Side-chain substitutions in a minibinder directed at a Nocardia ESX-1 secretion-associated protein

Target sequence: MGADAEKLKVATGSLRNDAALWEGKATDMSGLKAKIETLTFTHLEAGLFFTITGANDKLVNDLASRAGEASQRFTEVAGVLRTCADTYEAEDAAGKHRIDNVW

Starting binder sequence: METAKELAKTSARSATEALKSAAGSMGPKGADLVEIIAEVIDLFIDTADDDDDLREIMVELVRQLRAFLRQFAASS

Here is the predicted structure of the unmutated complex.
């Protein structure tokens, strides 16, 4: 394997490792969102001893919304990283090493 | 800006610590909520330098958390 091919393999592997980390973050945040949603009255029928106030309900709803937004953005970041890796591999496979410099 | 990012993270950490300090007054269900919020904030802090949109979401969440703490203190 030549030096350029090794650099590409390292770069695309790094991008895919980063994408997996971001997907892990998305999964973690989605799990936290689900836990938050169990604390709203709309998901609990009986046995809720959490103090009921407008502030509590608003915080739970706002937190769940922000967790959902973040989880979606984590997934989007992972997708961009994978697309970058796919693009580099597609360019290499197509033999478009020249190039070059058409710009 | 670099200063804005550090201020946002410091503000998030401070709000989390204030919430943890209040946890003993919130009962067992409140303690569970505080732990979940701390985990959420940790994920935001971990990513705040990497995406401006995530940092802005964190800033808004911290504002909402501080509003809660003010209402909680007034109700106690």
């Amino acid at each position: 394997m030549g030096a350029d091919a090794e650099k590409l393999k390292v770069a695309t592997g790094s991008l895919r490792n980063d994408a997996a980390l971001w997907e892990g973050k998305a999964t973690d945040m989605s799990g936290l969102k689900a836990k938050i949603e169990t604390l709203t009255f709309t998901h609990l029928e009986a046995g809720l001893f959490f103090t009921i106030t407008g502030a509590n309900d608003k915080l739970v709803n706002d937190l769940a919304s922000r967790a959902g937004e973040a989880s979606q953005r984590f997934t989007e970041v992972a997708g961009v990283l994978r697309t970058c890796a796919d693009t580099y591999e597609a360019e290499d496979a197509a033999g478009k090493h020249r190039i070059d410099n058409v710009w | 800006m670099e200063t804005a990012k550090e201020l946002a993270k410091t503000s998030a950490r401070s709000a989390t610590e204030a919430l943890k300090s209040a946890a003993g007054s919130m009962g067992p269900k409140g303690a569970d909520l505080v732990e979940i919020i701390a985990e959420v904030i940790d994920l935001f802090i971990d990513t705040a330098d990497d995406d401006d949109d995530l940092r802005e979401i964190m800033v808004e969440l911290v504002r909402q958390l501080r509003a809660f703490l003010r209402q909680f203190a007034a109700s106690s």

The target, possibly a single domain of the full protein, presents a largely helical site. Nonpolar residues including W22, M29, L32, I36, L59, L63 and F74 lie among the charged K25, K35, R66 and R73, with a loop at L39 to F41. The binder meets this surface with its second and third helices. Every structure and outcome described here is a computational prediction rather than a measurement. Substitutions are always in the binder, and each mutant is built on and compared with the reference, the best design up to that point.

1. K29→L + I36→Q + D46→E is predicted to weaken binding greatly. The mutant has no reliable docked arrangement, so its contacts cannot be read. In the reference, binder K29 has no stable partner, I36 lies against target K35 and I36, and D46 forms a salt bridge with target K25. A polar glutamine may suit the nonpolar contact poorly, but the three effects cannot be separated.

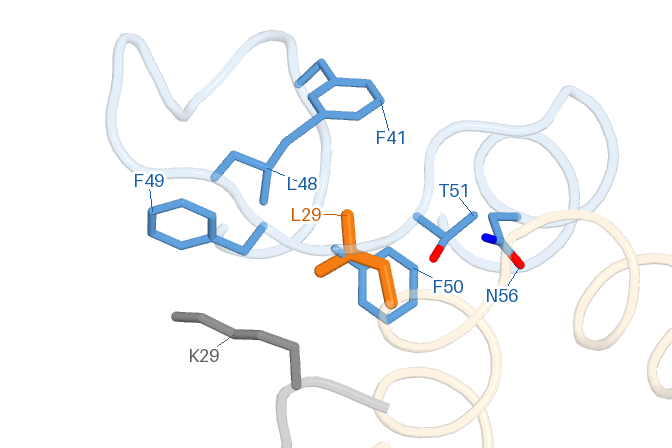
K29→L near target F41, F49 and F50, with the mutant superposed on the reference pose (old side chain gray, new orange, target residues blue). Each close-up shows one of several predicted models, with close polar atoms joined by dashes; the description keeps to bonds found in a majority of the models.

2. L43→Y + I57→V + L61→I is flagged for a large predicted loss of affinity. The complex is not placed with confidence. Binder L43 normally rests on target D28 and M29, I57 on target R66 and E69, and L61 on target L63 and R66. All three stay largely nonpolar, so altered shape is a plausible cause. The reference is retained.

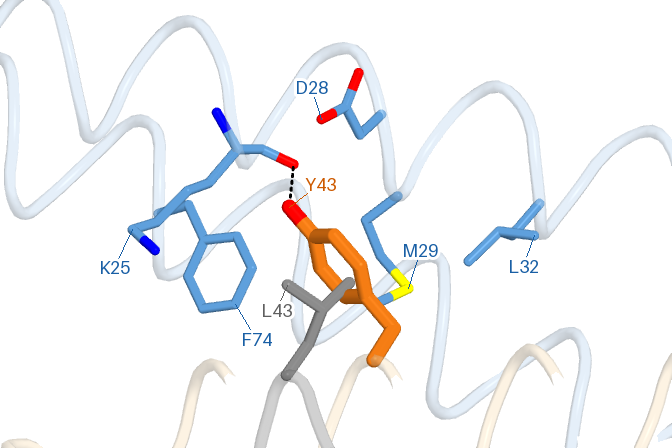
L43→Y beside target D28, M29 and L32.

3. For I37→F + V40→H + L43→W, the model expects binding to fall steeply. It finds no dependable binding mode. The original side chains cover target L63, M29, L32 and D28 from successive turns of the second helix, and three rings there may be more than the surface accommodates.

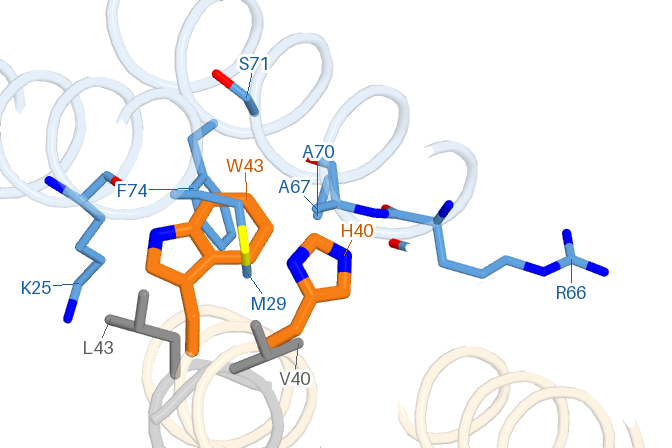
L43→W and V40→H near target M29, L63 and F74, superposed on the reference pose.

4. With D50→S + L54→V + F68→R introduced, predicted affinity drops sharply. The docking becomes uncertain. In the reference, binder D50 touches target W22, while L54 sits among target W22, A70, R73 and F74, and F68 covers target A55 and L59. Shortening the leucine and replacing the phenyl ring with a charge could each disrupt nonpolar packing.

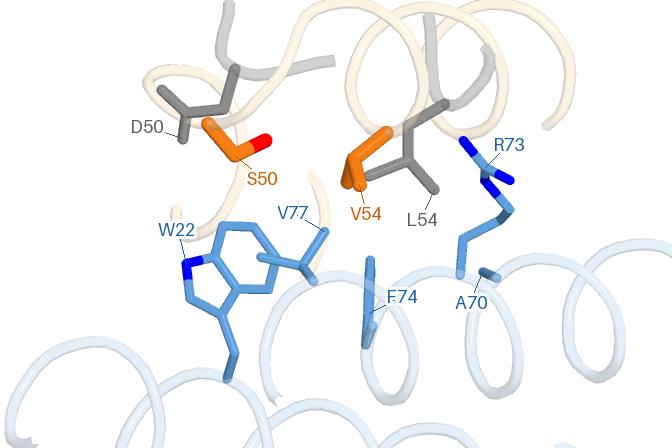
L54→V and D50→S near target W22, R73 and F74.

5. L43→E + D46→N + D50→N greatly reduces modelled binding relative to the reference. No convincing complex emerges. Glutamate would bring a negative charge beside target D28 and M29, and asparagine at binder position 46 cannot keep the salt bridge to target K25. These changes, or the loss of charge beside target W22, may contribute.

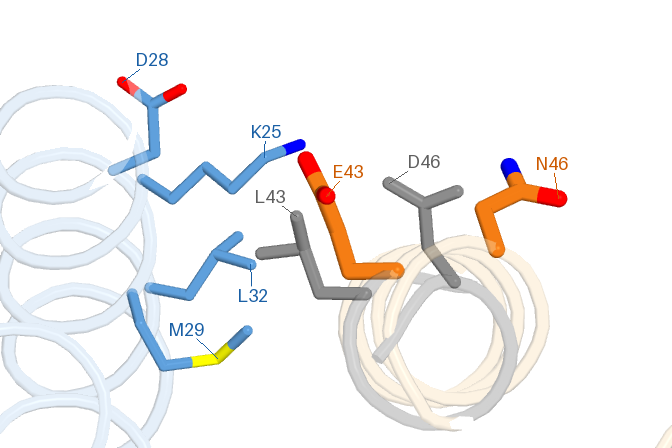
L43→E and D46→N beside target K25, D28 and M29.

6. I37→G + L61→T + F68→S is predicted to weaken binding severely. The binder's position is left unresolved. All three substitutions shrink side chains that lie on the target, the first two at target L63 and the last at target A55 and L59. This mutant alone cannot show which loss matters.

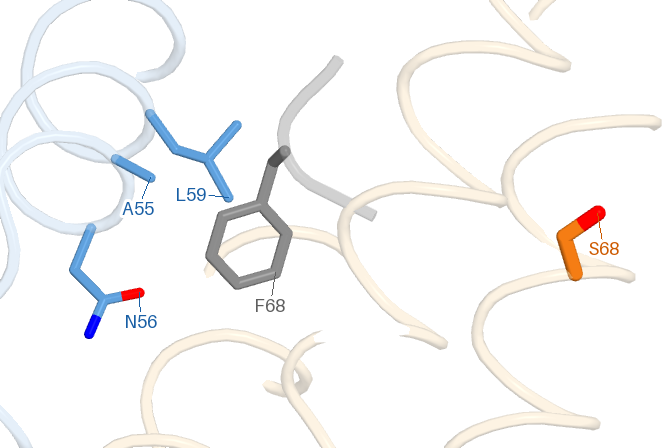
F68→S by target A55, N56 and L59, superposed on the reference pose.

7. I37→K + V40→A + L61→F is flagged for a major loss of computed affinity. Its placement is unreliable. Lysine would carry a charge toward target L63, alanine would cover less of target M29 and L32, and phenylalanine would add bulk by target L63 and R66. Any of these could be unfavorable.

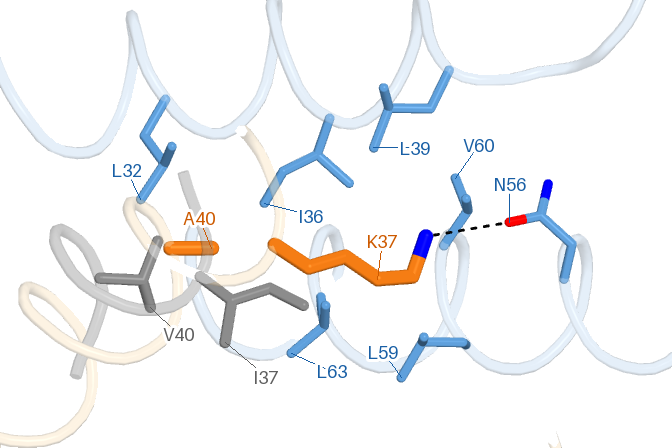
V40→A and I37→K near target L32, L59 and L63.

8. For K29→Y + G30→L + E39→F, the model expects binding to fall a long way. No trustworthy pose remains. In the reference, binder K29 has no lasting contact, G30 only grazes target F50, and E39 leans on target L32. These sparse contacts do not explain the result, but added hydrophobic bulk is evidently not enough to help.

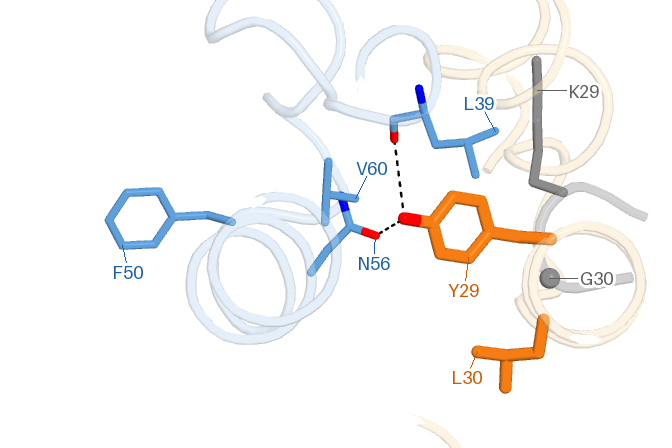
K29→Y and G30→L near target L39, F50 and V60.

9. With L61→T introduced, predicted affinity rises. The leucine lies firmly against target L63 and R66, whereas the smaller threonine only brushes them. Reduced contact does not itself explain a gain, although a short, partly polar side chain may let the helices settle more comfortably beside the arginine. This mutant becomes the reference.

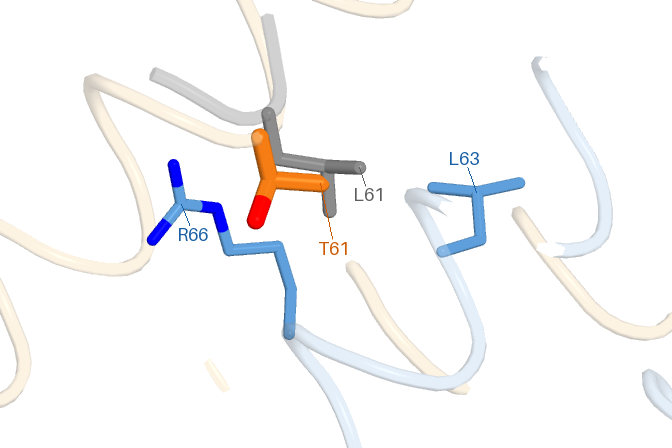
L61→T beside target L63 and R66.

10. M26→F + L43→Y + I57→V reduces modelled binding drastically. The complex is poorly defined. Binder M26 is a loop residue with no persistent target contact, while L43 lies on target D28 and M29, and I57 on target R66 and E69. The last two substitutions also occur in mutant 2, which casts suspicion on the pair without distinguishing between them.

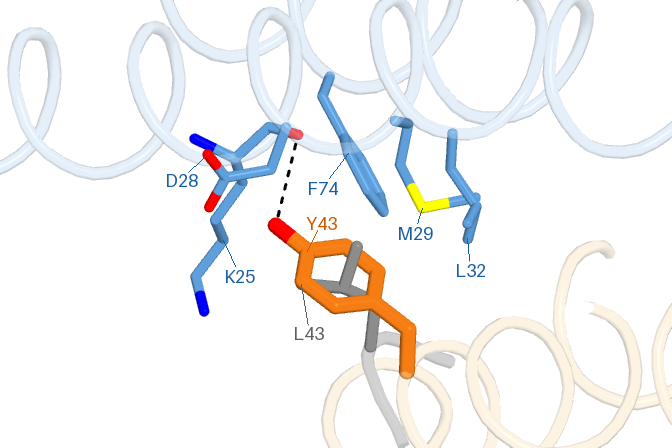
L43→Y near target K25, D28 and M29.

11. L43→I + D53→E + F68→W is predicted to leave binding essentially unchanged. Isoleucine keeps target M29 and exchanges target D28 for F74. Glutamate preserves the salt bridge to target R73 but approaches the like charge of target E76. Tryptophan still covers target A55 and L59, though no longer N56, and binder I57 gains target A70. Each side chain keeps its chemical class, which probably explains the tolerance, although gains and losses may cancel. None is carried forward.

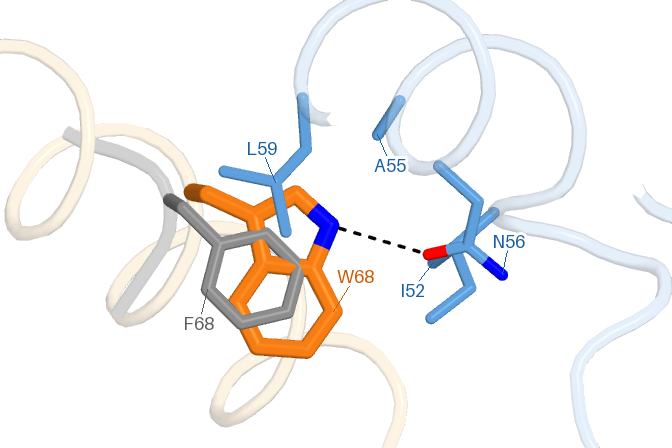
F68→W against target A55 and L59.

12. I36→Y + E60→Q + F68→L is flagged for a large predicted affinity loss. Tyrosine keeps target L32, K35 and I36 and adds target L39. Glutamine stays on target R66 but gives up the salt bridge. Leucine at binder position 68 retains only target L59, losing A55 and N56. The tyrosine's wider reach therefore does not offset whatever the combination costs.

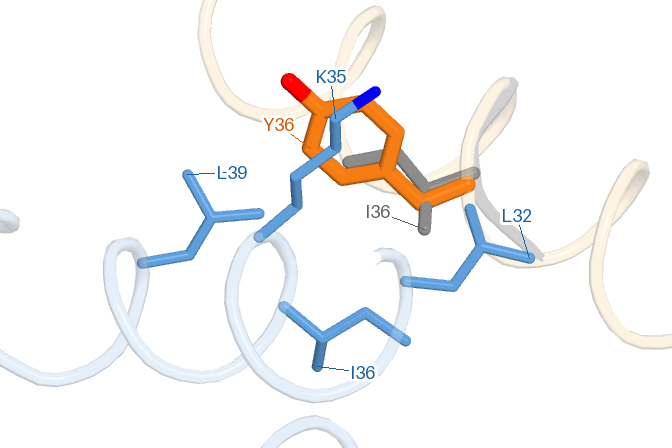
I36→Y among target L32, K35, I36 and L39.

13. For K29→H + L54→F + S75→D, the model expects a steep fall in binding. It cannot settle on a bound arrangement. In the reference, binder K29 lightly touches target L39, and S75 skims target T51 and I52. Binder L54 is closely surrounded by target W22, A70, R73 and F74, so a poorly fitting ring there is a reasonable, unproven explanation.

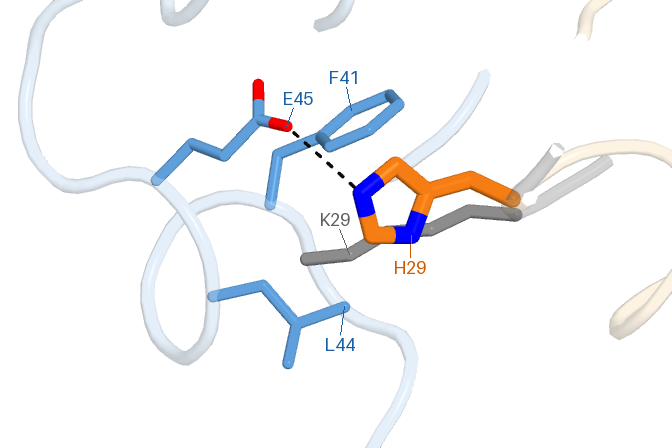
K29→H near target F41, L44 and E45.

14. With E60→Q introduced, predicted affinity holds steady. Glutamine remains against target R66 without the salt bridge, so this charge pair appears dispensable. The loss in mutant 12 thus more likely involves I36→Y, F68→L or both. The reference keeps E60.

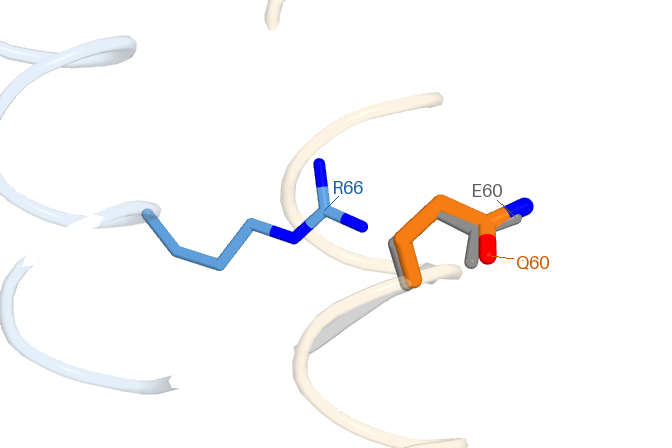
E60→Q beside target R66.

15. K20→E + D53→A + F68→N strongly reduces modelled binding. No credible docking survives. Binder K20, in the first helix, has no regular target partner. Alanine cannot pair with target R73 as D53 does, and asparagine offers a small polar group where F68 covers target A55, N56 and L59. These two changes are the more obvious suspects.

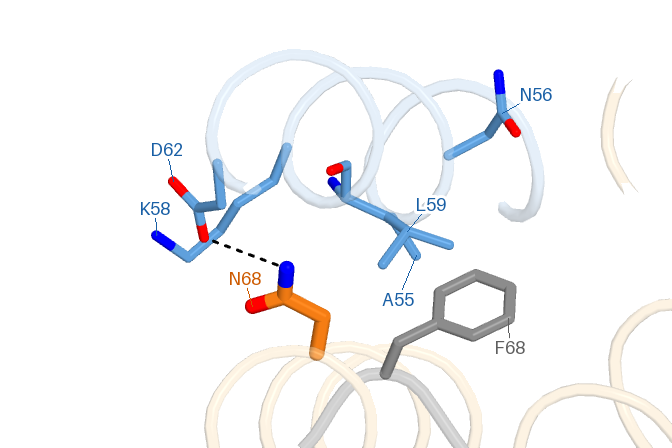
F68→N near target A55, N56 and L59.

16. L65→D is predicted to weaken binding greatly. This single substitution is enough to leave the complex unresolved. Binder L65 lies against target L59, and aspartate would put a charge into that nonpolar contact. As a poorer helix former, it may also destabilize the binder itself. The leucine stays.

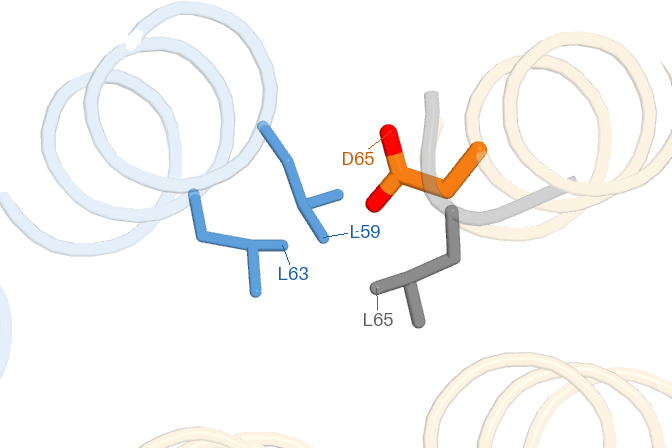
L65→D near target L59 and L63.

17. G30→Q + I36→L + F44→L is flagged for a predicted gain in affinity. Glutamine reaches target F41, where glycine has no consistent contact. L36 keeps target K35 and I36 but releases L32, and L44 keeps target M29 but releases A70. Elsewhere, binder L33 gains target I36, binder I37 gains target L59, and binder L43 gains target F74. The second helix seems to seat better, though no single substitution can be credited. All three enter the reference.

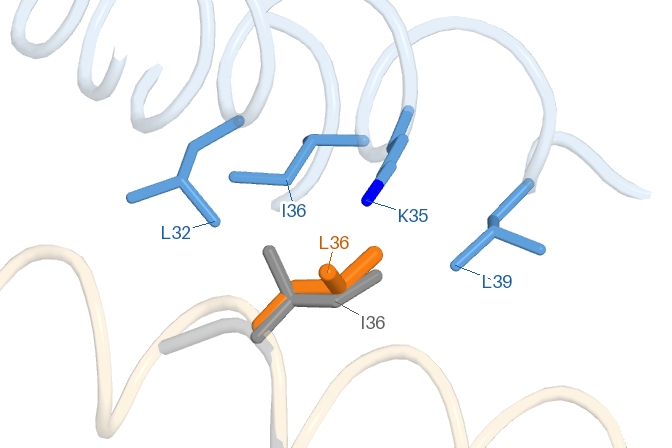
I36→L near target L32, K35, I36 and L39.

18. For I37→G, the model expects binding to hold. Isoleucine lies on target L59 and L63, whereas glycine only grazes L63. Neighbors appear to compensate, as binder L33 takes up both leucines and binder L65 meets target L59. Binder Q30, L33 and Q64 meanwhile lose target F41, I36 and R66, respectively. Since I37→G and L61→T are each tolerated singly, albeit in different backgrounds, F68→S is the leading suspect in mutant 6. The reference keeps I37.

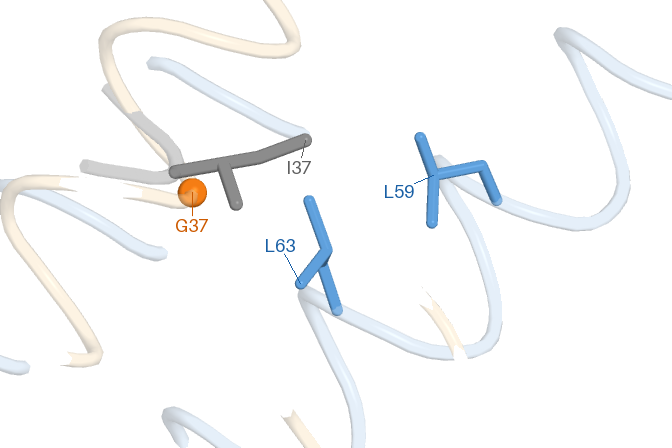
I37→G beside target L59 and L63.

The best design overall is mutant 17, which carries G30→Q + I36→L + F44→L + L61→T. Its interface is modelled with confidence, and it is predicted to bind far better than the starting design.

Final binder sequence: METAKELAKTSARSATEALKSAAGSMGPKQADLVELIAEVIDLLIDTADDDDDLREIMVETVRQLRAFLRQFAASS

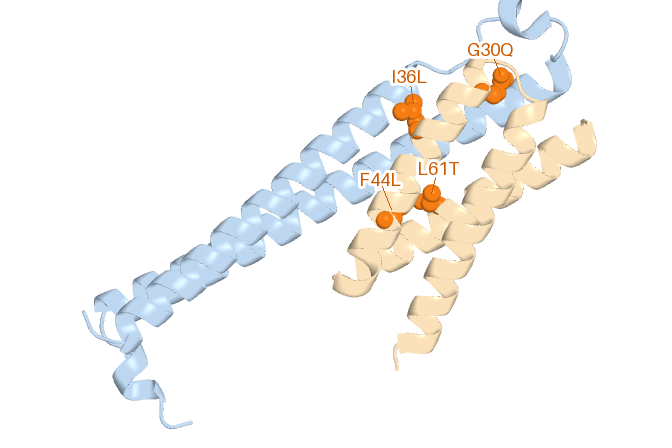
The final complex, with the target pale blue, the binder pale orange and side chains that differ from the start shown as orange spheres.

Against this target, the predictions favor a mainly aliphatic face on the binder's second helix. Binder L33, L36, V40, L43 and L44 cover target M29, L32, I36, L39, V60 and F74, with isoleucine apparently acceptable at position 43 and the side chain at 37 dispensable. At one end, binder K29 and Q30 reach target F41, and the lysine hydrogen-bonds to the backbone of target T40. At the other, binder T47 and L54 lie against target W22 and F74.

Along the third helix, the predictions favor threonine over leucine at 61, a nonpolar residue at 65, and a large aromatic at 68 over target A55 and L59. Acidic binder residues at 51 and 53 pair with target R73. Binder I57, E60 and Q64 meet target R66, although the charge at 60 appears optional.

The clearest thing to avoid is aspartate at binder position 65. On the weaker evidence of combined mutants, the predictions also disfavor aromatic or charged residues at 43, replacements for V40 or L54, and smaller or polar residues at 68. Throughout, a suitable fit appears to matter more than added bulk.